# Reading swaps in a nanobody against gamma-parvin

The target is the calponin-homology domain of mouse gamma-parvin.

Target sequence: EELQKVLMEWINTTLLPEHIVVRSLEEDMFDGLILHHLFQKLASLKLEVEEISLTSASQRHKLGVILEAVNQNLQVEEKQAKWSVETIFNKDLLATLHLLVALAKRFQ

Starting nanobody, numbered sequentially rather than by an antibody scheme: DVQLVESGGGLVQAGGSLRLSCAASGFTLSEYFTYWGRQAPGKGREWVSGIFGRKGFTAYASSVKGRFTISRDNAKNTLYLQMNNLKPEDTALYYCAKDDGDGRDESDYWGQGTQVTVSS

Predicted complex (target, then binder):
């Protein structure tokens, strides 16, 4: 069974009350919106970031804030992580898969 | 001790096929995220395909999807990569790797690799 499909099903089930649907992992994760809602739900917390970010600069900034919190929770240093603001923003599938697998292991 | 030993590389004409093997010791393949990567001369490393967990969830880079198939034989603790319809751009040193799935680069182990050369 394809890993991408399993992870999408997990995200869509987790975010069902939010009425958010993911149809492509890397295409939908790049701007931080999905990760914002997903991590807040999984970790039962609120992050102080804007819900909507429309420019490349604001999307990268939002990703930076979210990934800093994610990395702290996973106990992964930025230099050691298999993902970064740039790889997620550039829709790198492998980086996106590594991030989502790490989150799924942490919160399953 | 963890070891990964790749084999099955060689010279093949474009359009041909090869099957790579990665014999693992010191750990059980099905308990980890294991994958194939490659490195062409003068290029950085490129991820090719991976297989995750006991259920064997697979993923492929877009450049190889539909042409390459990852599999494993748990009885032999061996990872495989079936490569079909090979192209000159597939020429590279191919290696297998073990990843704990924790998102950290330093947790990876990988072998020395096996050379694949595709002639036109």
């Amino acid at each position: 069974e394809e890993l991408q499909k399993v992870l999408m099903e997990w995200i869509n089930t987790t975010l069902l009350p939010e009425h958010i649907v993911v149809r492509s992992l890397e295409e939908d994760m790049f701007d931080g919106l999905i990760l914002h809602h997903l991590f807040q739900k999984l970790a039962s917390l609120k992050l102080e970031v804007e819900e909507i970010s429309l420019t490349s600069a604001s999307q990268r900034h939002k990703l930076g804030v979210i990934l800093e919190a994610v990395n702290q929770n996973l106990q992964v240093e930025e230099k050691q992580a298999k993902w970064s603001v740039e790889t997620i923003f550039n829709k790198d599938l492998l980086a996106t898969l590594h991030l989502l697998v790490a989150l799924a292991k942490r919160f399953q | 001790d963890v070891q990964l030993v790749e084999s099955g590389g060689g010279l093949v004409q474009a359009g041909g096929s090869l099957r790579l093997s990665c014999a693992a010791s010191g750990f059980t393949l099905s308990e980890y995220f294991t994958y194939w990567g490659r490195q062409a001369p003068g290029k950085g490393r490129e991820w090719v395909s991976g297989i995750f967990g006991r259920k064997g969830f697979t993923a492929y880079a877009s450049s190889v999807k539909g042409r390459f198939t990852i599999s494993r034989d748990n009885a032999k603790n061996t990872l495989y990569l079936q490569m079909n319809n090979l192209k000159p751009e597939d020429t590279a040193l191919y290696y297998c790797a073990k990843d704990d799935g924790d998102g950290r680069d330093e947790s990876d182990y990988w072998g020395q690799g096996t050379q694949v050369t595709v002639s036109s």

All structures and outcomes here are computed rather than measured, so real binding may differ.

## D99I and G103Q

Problem: How would D99I and G103Q, both in the binder's CDR3, change the interaction with the target?

Solution: They are predicted to weaken it, so the starting design remains the running best. There, Asp99 forms a salt bridge with target Lys82, and Gly103 hydrogen-bonds to that lysine, backbone to backbone. The candidate cannot be placed reliably, but isoleucine's lack of charge may contribute.

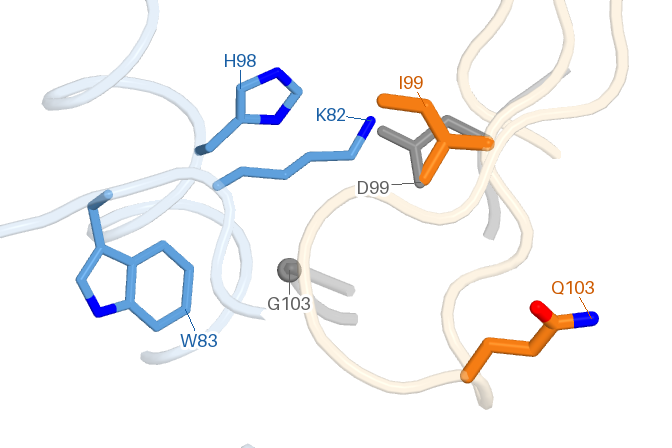
D99I and G103Q are overlaid on the earlier pose, with old side chains gray, new ones orange, and target Lys82, Trp83 and His98 blue. These views use one predicted model apiece and draw its polar contacts as dashes; the text follows the consensus of the predictions, so the two can differ.

## D102L and R104S

Problem: Is the D102L, R104S candidate worth synthesizing for tighter binding?

Solution: Likely yes: predicted binding improves, and both CDR3 swaps are kept. Asp102 only grazes the target, whereas Leu102 rests against target Lys105, whose long hydrocarbon stem may suit leucine. Ser104 gives up arginine's packing against target Val76 and its hydrogen bond to the Gln75 backbone, apparently an affordable loss.

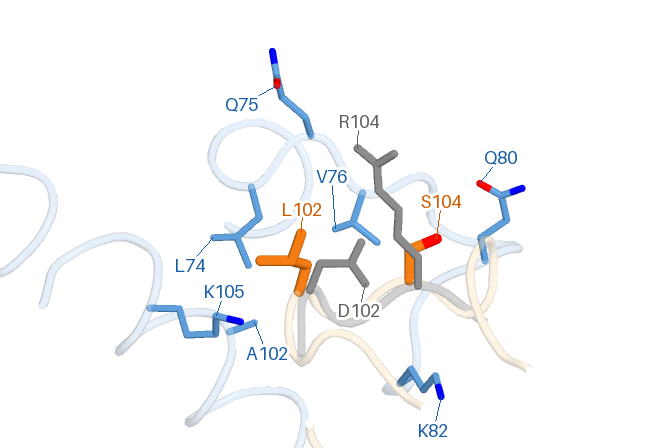
D102L and R104S appear with target Gln75, Val76 and Lys105.

## F52G and A59G

Problem: What do F52G and A59G in CDR2 do to affinity?

Solution: Predicted affinity falls sharply. In the running best, Phe52 lies against target Leu3, Val101 and Lys105, while Ala59 brushes Leu3. The candidate has no dependable pose; the glycines may both remove nonpolar surface and loosen the loop.

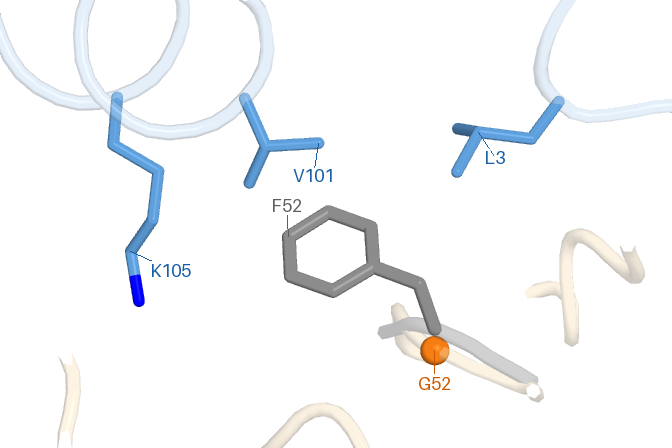
F52G is overlaid on the earlier pose beside target Leu3, Val101 and Lys105.

## F52Y and T58L

Problem: Do F52Y and T58L make a better, worse or equivalent binder?

Solution: A worse one, by prediction. Tyr52 still meets target Leu3 and Val101 but loses Lys105. Leu58 keeps threonine's backbone hydrogen bonds to target Glu1 and Leu3. These small differences do not clearly explain the decline.

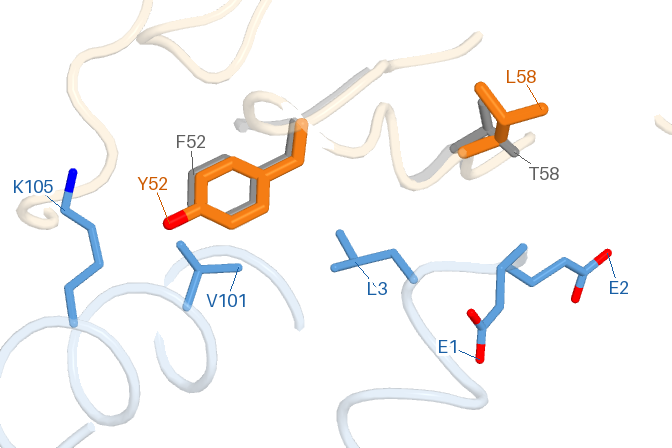
F52Y and T58L appear with target Glu1, Leu3, Val101 and Lys105.

## S104L and E106S

Problem: Suppose S104L and E106S enter CDR3. What happens to binding?

Solution: It is expected to weaken greatly. Ser104 only skims the target, while Glu106 leans on target Gln80. A short serine might lose that support, but the modelled complex is too uncertain to tell.

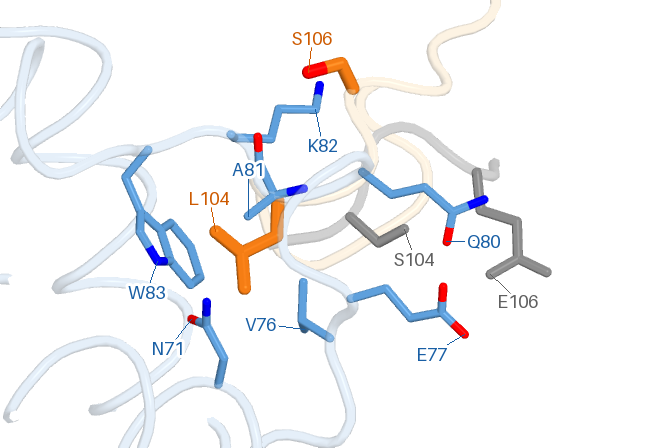
S104L and E106S are overlaid on the earlier pose near target Val76, Gln80 and Lys82.

## F52V and D105S

Problem: Does the F52V, D105S candidate hold the target more tightly?

Solution: In the model, yes, and it becomes the running best. Ser105 retains aspartate's backbone pairing with target Gln80 and adds a hydrogen bond to that residue's backbone, something a hydroxyl can donate. Val52 keeps target Leu3 but releases Val101 and Lys105. Elsewhere, binder Ala59 settles against target Leu3, and binder Asp99 against target His98. Neither swap can be credited alone.

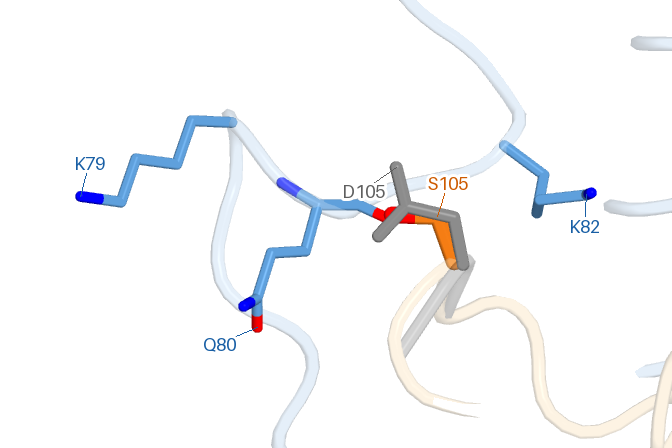
D105S appears with target Lys79, Gln80 and Lys82.

## G56Y and S105E

Problem: How would G56Y and S105E alter the interaction?

Solution: They are predicted to weaken it severely. Gly56 in CDR2 sits lightly by target Glu1, and Ser105 bonds to target Gln80. No trustworthy pose emerges, though glutamate lacks serine's hydroxyl and tyrosine may fit poorly in glycine's place.

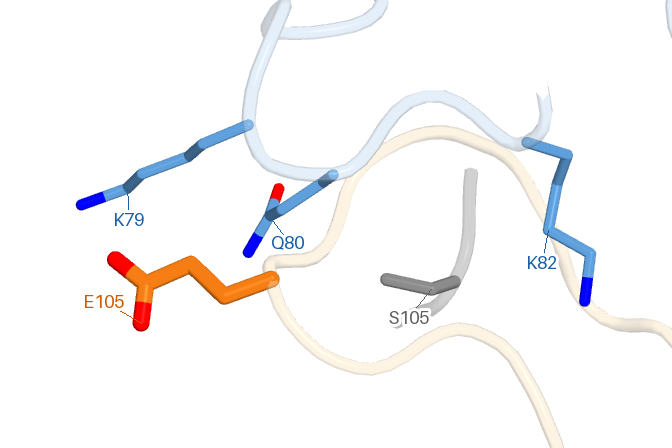
S105E is overlaid on the earlier pose beside target Lys79, Gln80 and Lys82.

## F57G and S104P

Problem: Is F57G with S104P worth making for tighter binding?

Solution: No, predicted binding is far worse. Phe57 in CDR2 covers target Glu1, Leu3 and Val6, which glycine has no side chain to do. Proline may also distort CDR3 near target Gln80. Both are inferences, since the candidate's placement is uncertain.

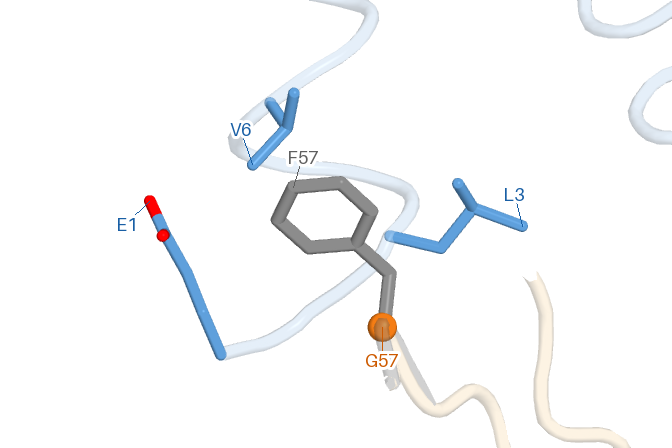
F57G is overlaid on the earlier pose beside target Glu1, Leu3 and Val6.

## F33N and S104H

Problem: How do F33N and S104H affect affinity?

Solution: Computed affinity drops steeply. Phe33 in CDR1 rests on target His98, and Ser104 skirts target Val76, Gln80 and Lys82. Without a reliable new pose, the contacts cannot say which swap is responsible.

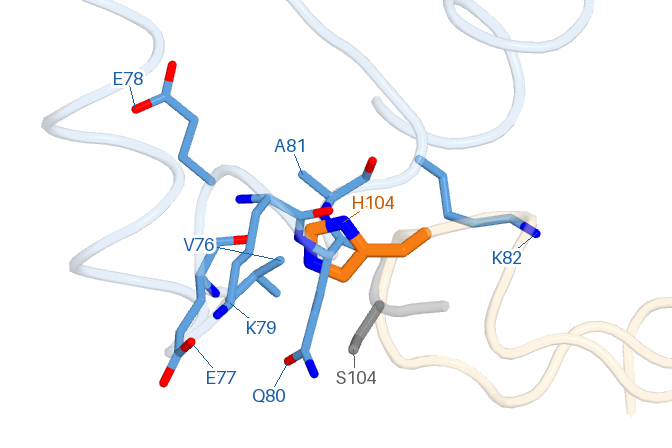
S104H is overlaid on the earlier pose near target Val76, Gln80 and Lys82.

## L102E and S104D

Problem: Is the binder better, worse or equivalent with L102E and S104D?

Solution: It is predicted to be worse. Yet Glu102 keeps leucine's contact with target Lys105 and adds a salt bridge, while Asp104 engages target Val76 more than serine does. The contacts leave this unexplained, though drawing charged groups out of water can cost more than pairing them returns.

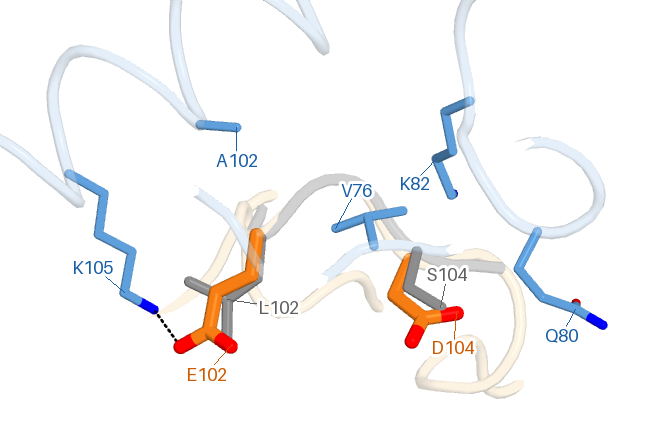
L102E and S104D appear with target Val76, Lys82 and Lys105.

## Y35Q and G103E

Problem: Suppose the binder takes Y35Q and G103E. What becomes of binding?

Solution: Little change is expected, and the running best stays. Position 35 remains marginal, near target His98. Glu103 trades glycine's bond to target Lys82 for contact with Val76, Gln80 and the Glu77 backbone. Binder Leu102 takes over the Lys82 bond, but binder Asp100 and Ser105 lose backbone hydrogen bonds, so gains and losses may cancel.

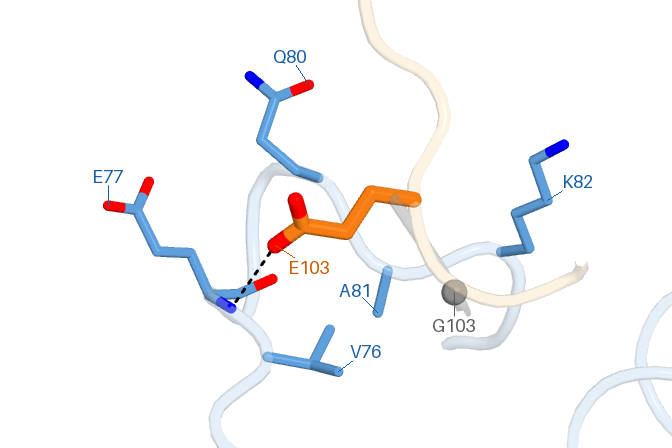
G103E appears near target Val76, Glu77 and Gln80, with the old binder overlaid on the new pose.

## A59Q and E106T

Problem: Do A59Q and E106T tighten the binder's grip?

Solution: Seemingly not; the modelled grip loosens considerably. Gln59 exchanges alanine's fit against target Leu3 for contact with Leu97 and a hydrogen bond to Gln4. Thr106 loses glutamate's hydrogen bond to target Gln80. Framework Trp47 also parts from target Leu93 and Leu97.

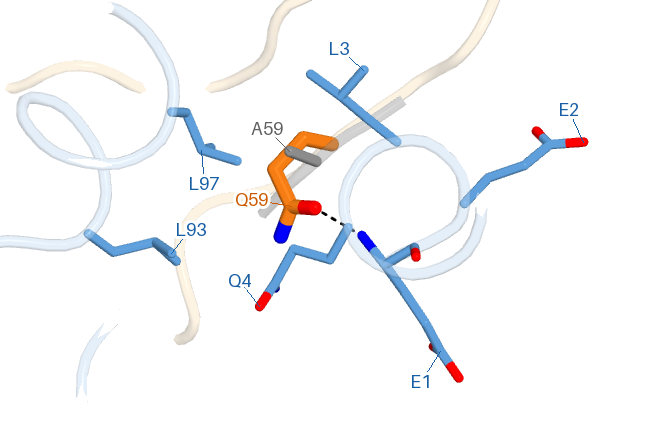
A59Q appears with target Leu3, Gln4 and Leu97.

## F33D and Y35E

Problem: How would F33D and Y35E in CDR1 change the interaction?

Solution: They are predicted to strengthen it, and both carry forward. Asp33 replaces the ring's contact with target His98 by a salt bridge to Lys105, while Glu35, like tyrosine, only brushes His98. Binder Val52 gains target Val101, although binder Trp47 and Asp99 lose some packing. Acidic groups plausibly suit this lysine-bearing surface.

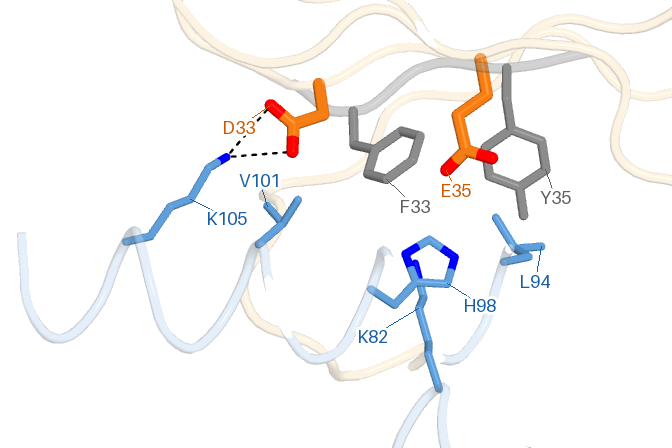
F33D and Y35E appear with target Lys82, His98 and Lys105.

## S105D and E106S

Problem: Does S105D with E106S merit synthesis as a tighter binder?

Solution: No, it is expected to bind much worse. Ser105's hydrogen bonds to target Gln80 vanish, as does Glu106's light touch there, and neither replacement holds a stable contact. Earlier designs tolerate Asp105, which casts suspicion on E106S without isolating it.

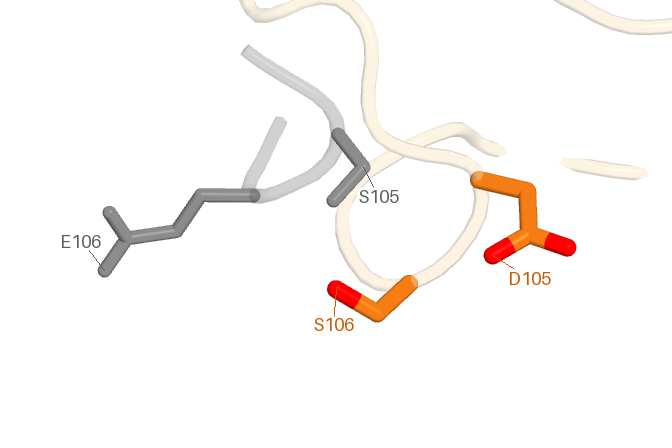
S105D and E106S appear with the old binder overlaid on the new pose and no target residue close enough to draw.

## A59T and S104Y

Problem: What effect do A59T and S104Y have on affinity?

Solution: Predicted affinity decreases greatly. Ala59 nestles against target Leu3, and Ser104 borders target Val76, Gln80 and Lys82. The replacements may fit these sites poorly, but there is no credible pose to check.

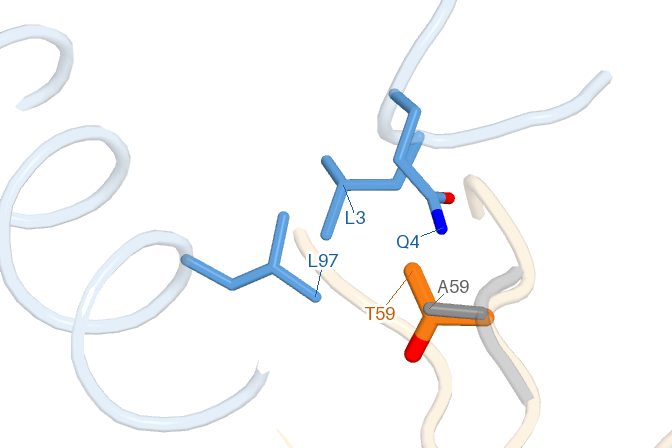
A59T is overlaid on the earlier pose beside target Leu3, Gln4 and Leu97.

## D99W and G101V

Problem: Do D99W and G101V leave the binder better, worse or equivalent?

Solution: Worse, as modelled. Trp99 spreads over target Leu94, Leu97 and His98, hydrogen-bonding to the last, and the new valine meets target Val101 more fully than glycine. However, Asp99's salt bridge to target Lys82 disappears, and binder Asp100 and Leu102 release target Lys105. The added packing apparently cannot repay those losses.

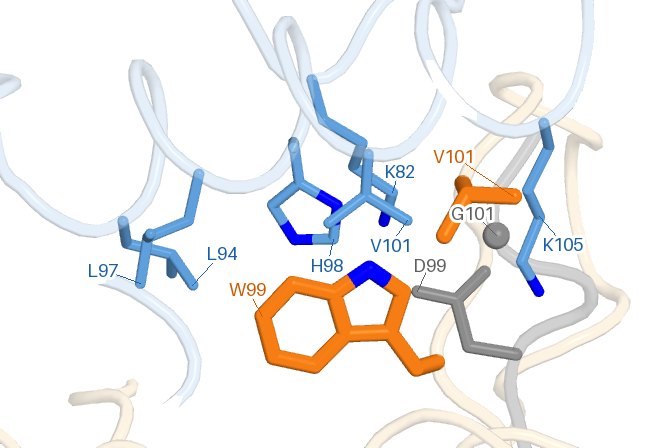
D99W and G101V appear with target Lys82, Leu94, His98 and Val101.

## G101D and G103F

Problem: If G101D and G103F are introduced, what happens to binding?

Solution: It is predicted to weaken drastically. Gly101 lies close to target Val101, Ala102 and Lys105, and Gly103 bonds to the target's Lys82 backbone. The candidate cannot be positioned with confidence; losing both glycines may restrict CDR3's shape.

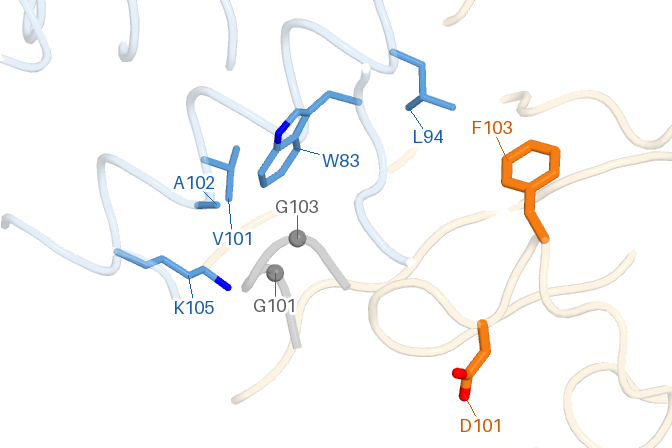
G101D and G103F are overlaid on the earlier pose near target Trp83, Val101 and Lys105.

## V52F and F57Y

Problem: Does the V52F, F57Y candidate hold on more tightly?

Solution: The prediction says yes, and both swaps are kept. Phe52 retains valine's contact with target Leu3 but not Val101, and Tyr57 covers target Glu1, Leu3 and Val6 as phenylalanine does. Binder Glu35 gains a hydrogen bond to target His98, so the benefit may be indirect.

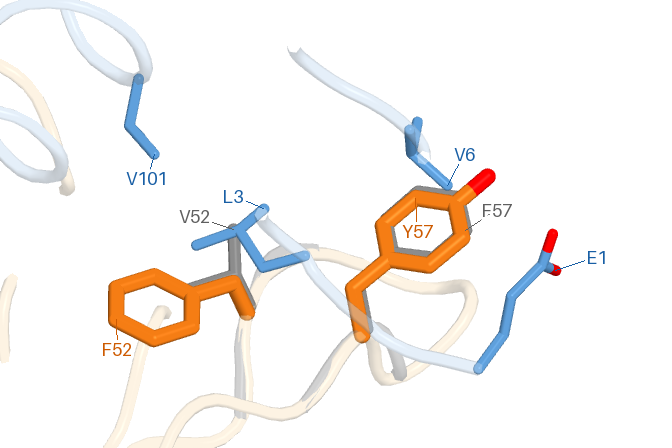
V52F and F57Y appear with target Glu1, Leu3, Val6 and Val101.

## F33D, Y35E, F57Y, D102L, R104S and D105S together

The overall best carries these swaps and is predicted to bind far better than the start.

Its sequence: DVQLVESGGGLVQAGGSLRLSCAASGFTLSEYDTEWGRQAPGKGREWVSGIFGRKGYTAYASSVKGRFTISRDNAKNTLYLQMNNLKPEDTALYYCAKDDGLGSSESDYWGQGTQVTVSS

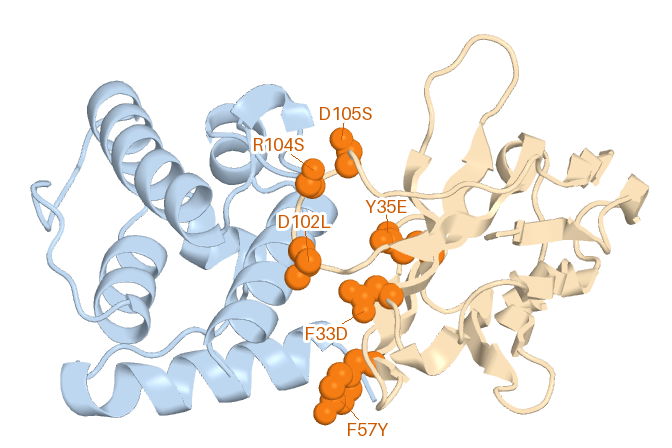
The final complex shows the target in pale blue, the binder in pale orange, and side chains differing from the start as orange spheres.

## What this target wants

The predictions favor well-placed acidic binder residues: Asp99 and Asp108 facing target Lys82, Asp33 facing target Lys105, and Glu35 facing target His98. At position 102, leucine features in the favored designs.

Around the target's N-terminus, they favor a nonpolar residue at binder position 52, an aromatic at 57 and alanine at 59, alongside backbone hydrogen bonds from Thr58. Framework Trp47 and Lys65 meet target Leu94 and Glu2, respectively, though neither is varied. Along the target's Gln80–Lys82 stretch, they favor binder Gly103, Ser104, Ser105 and Glu106.

Because swaps come in pairs, the warnings are tentative. The predictions disfavor glycine at binder positions 52 or 57, replacing Ala59, shortening Glu106, removing both glycines at 101 and 103, and trading Asp99's charge for hydrophobic bulk.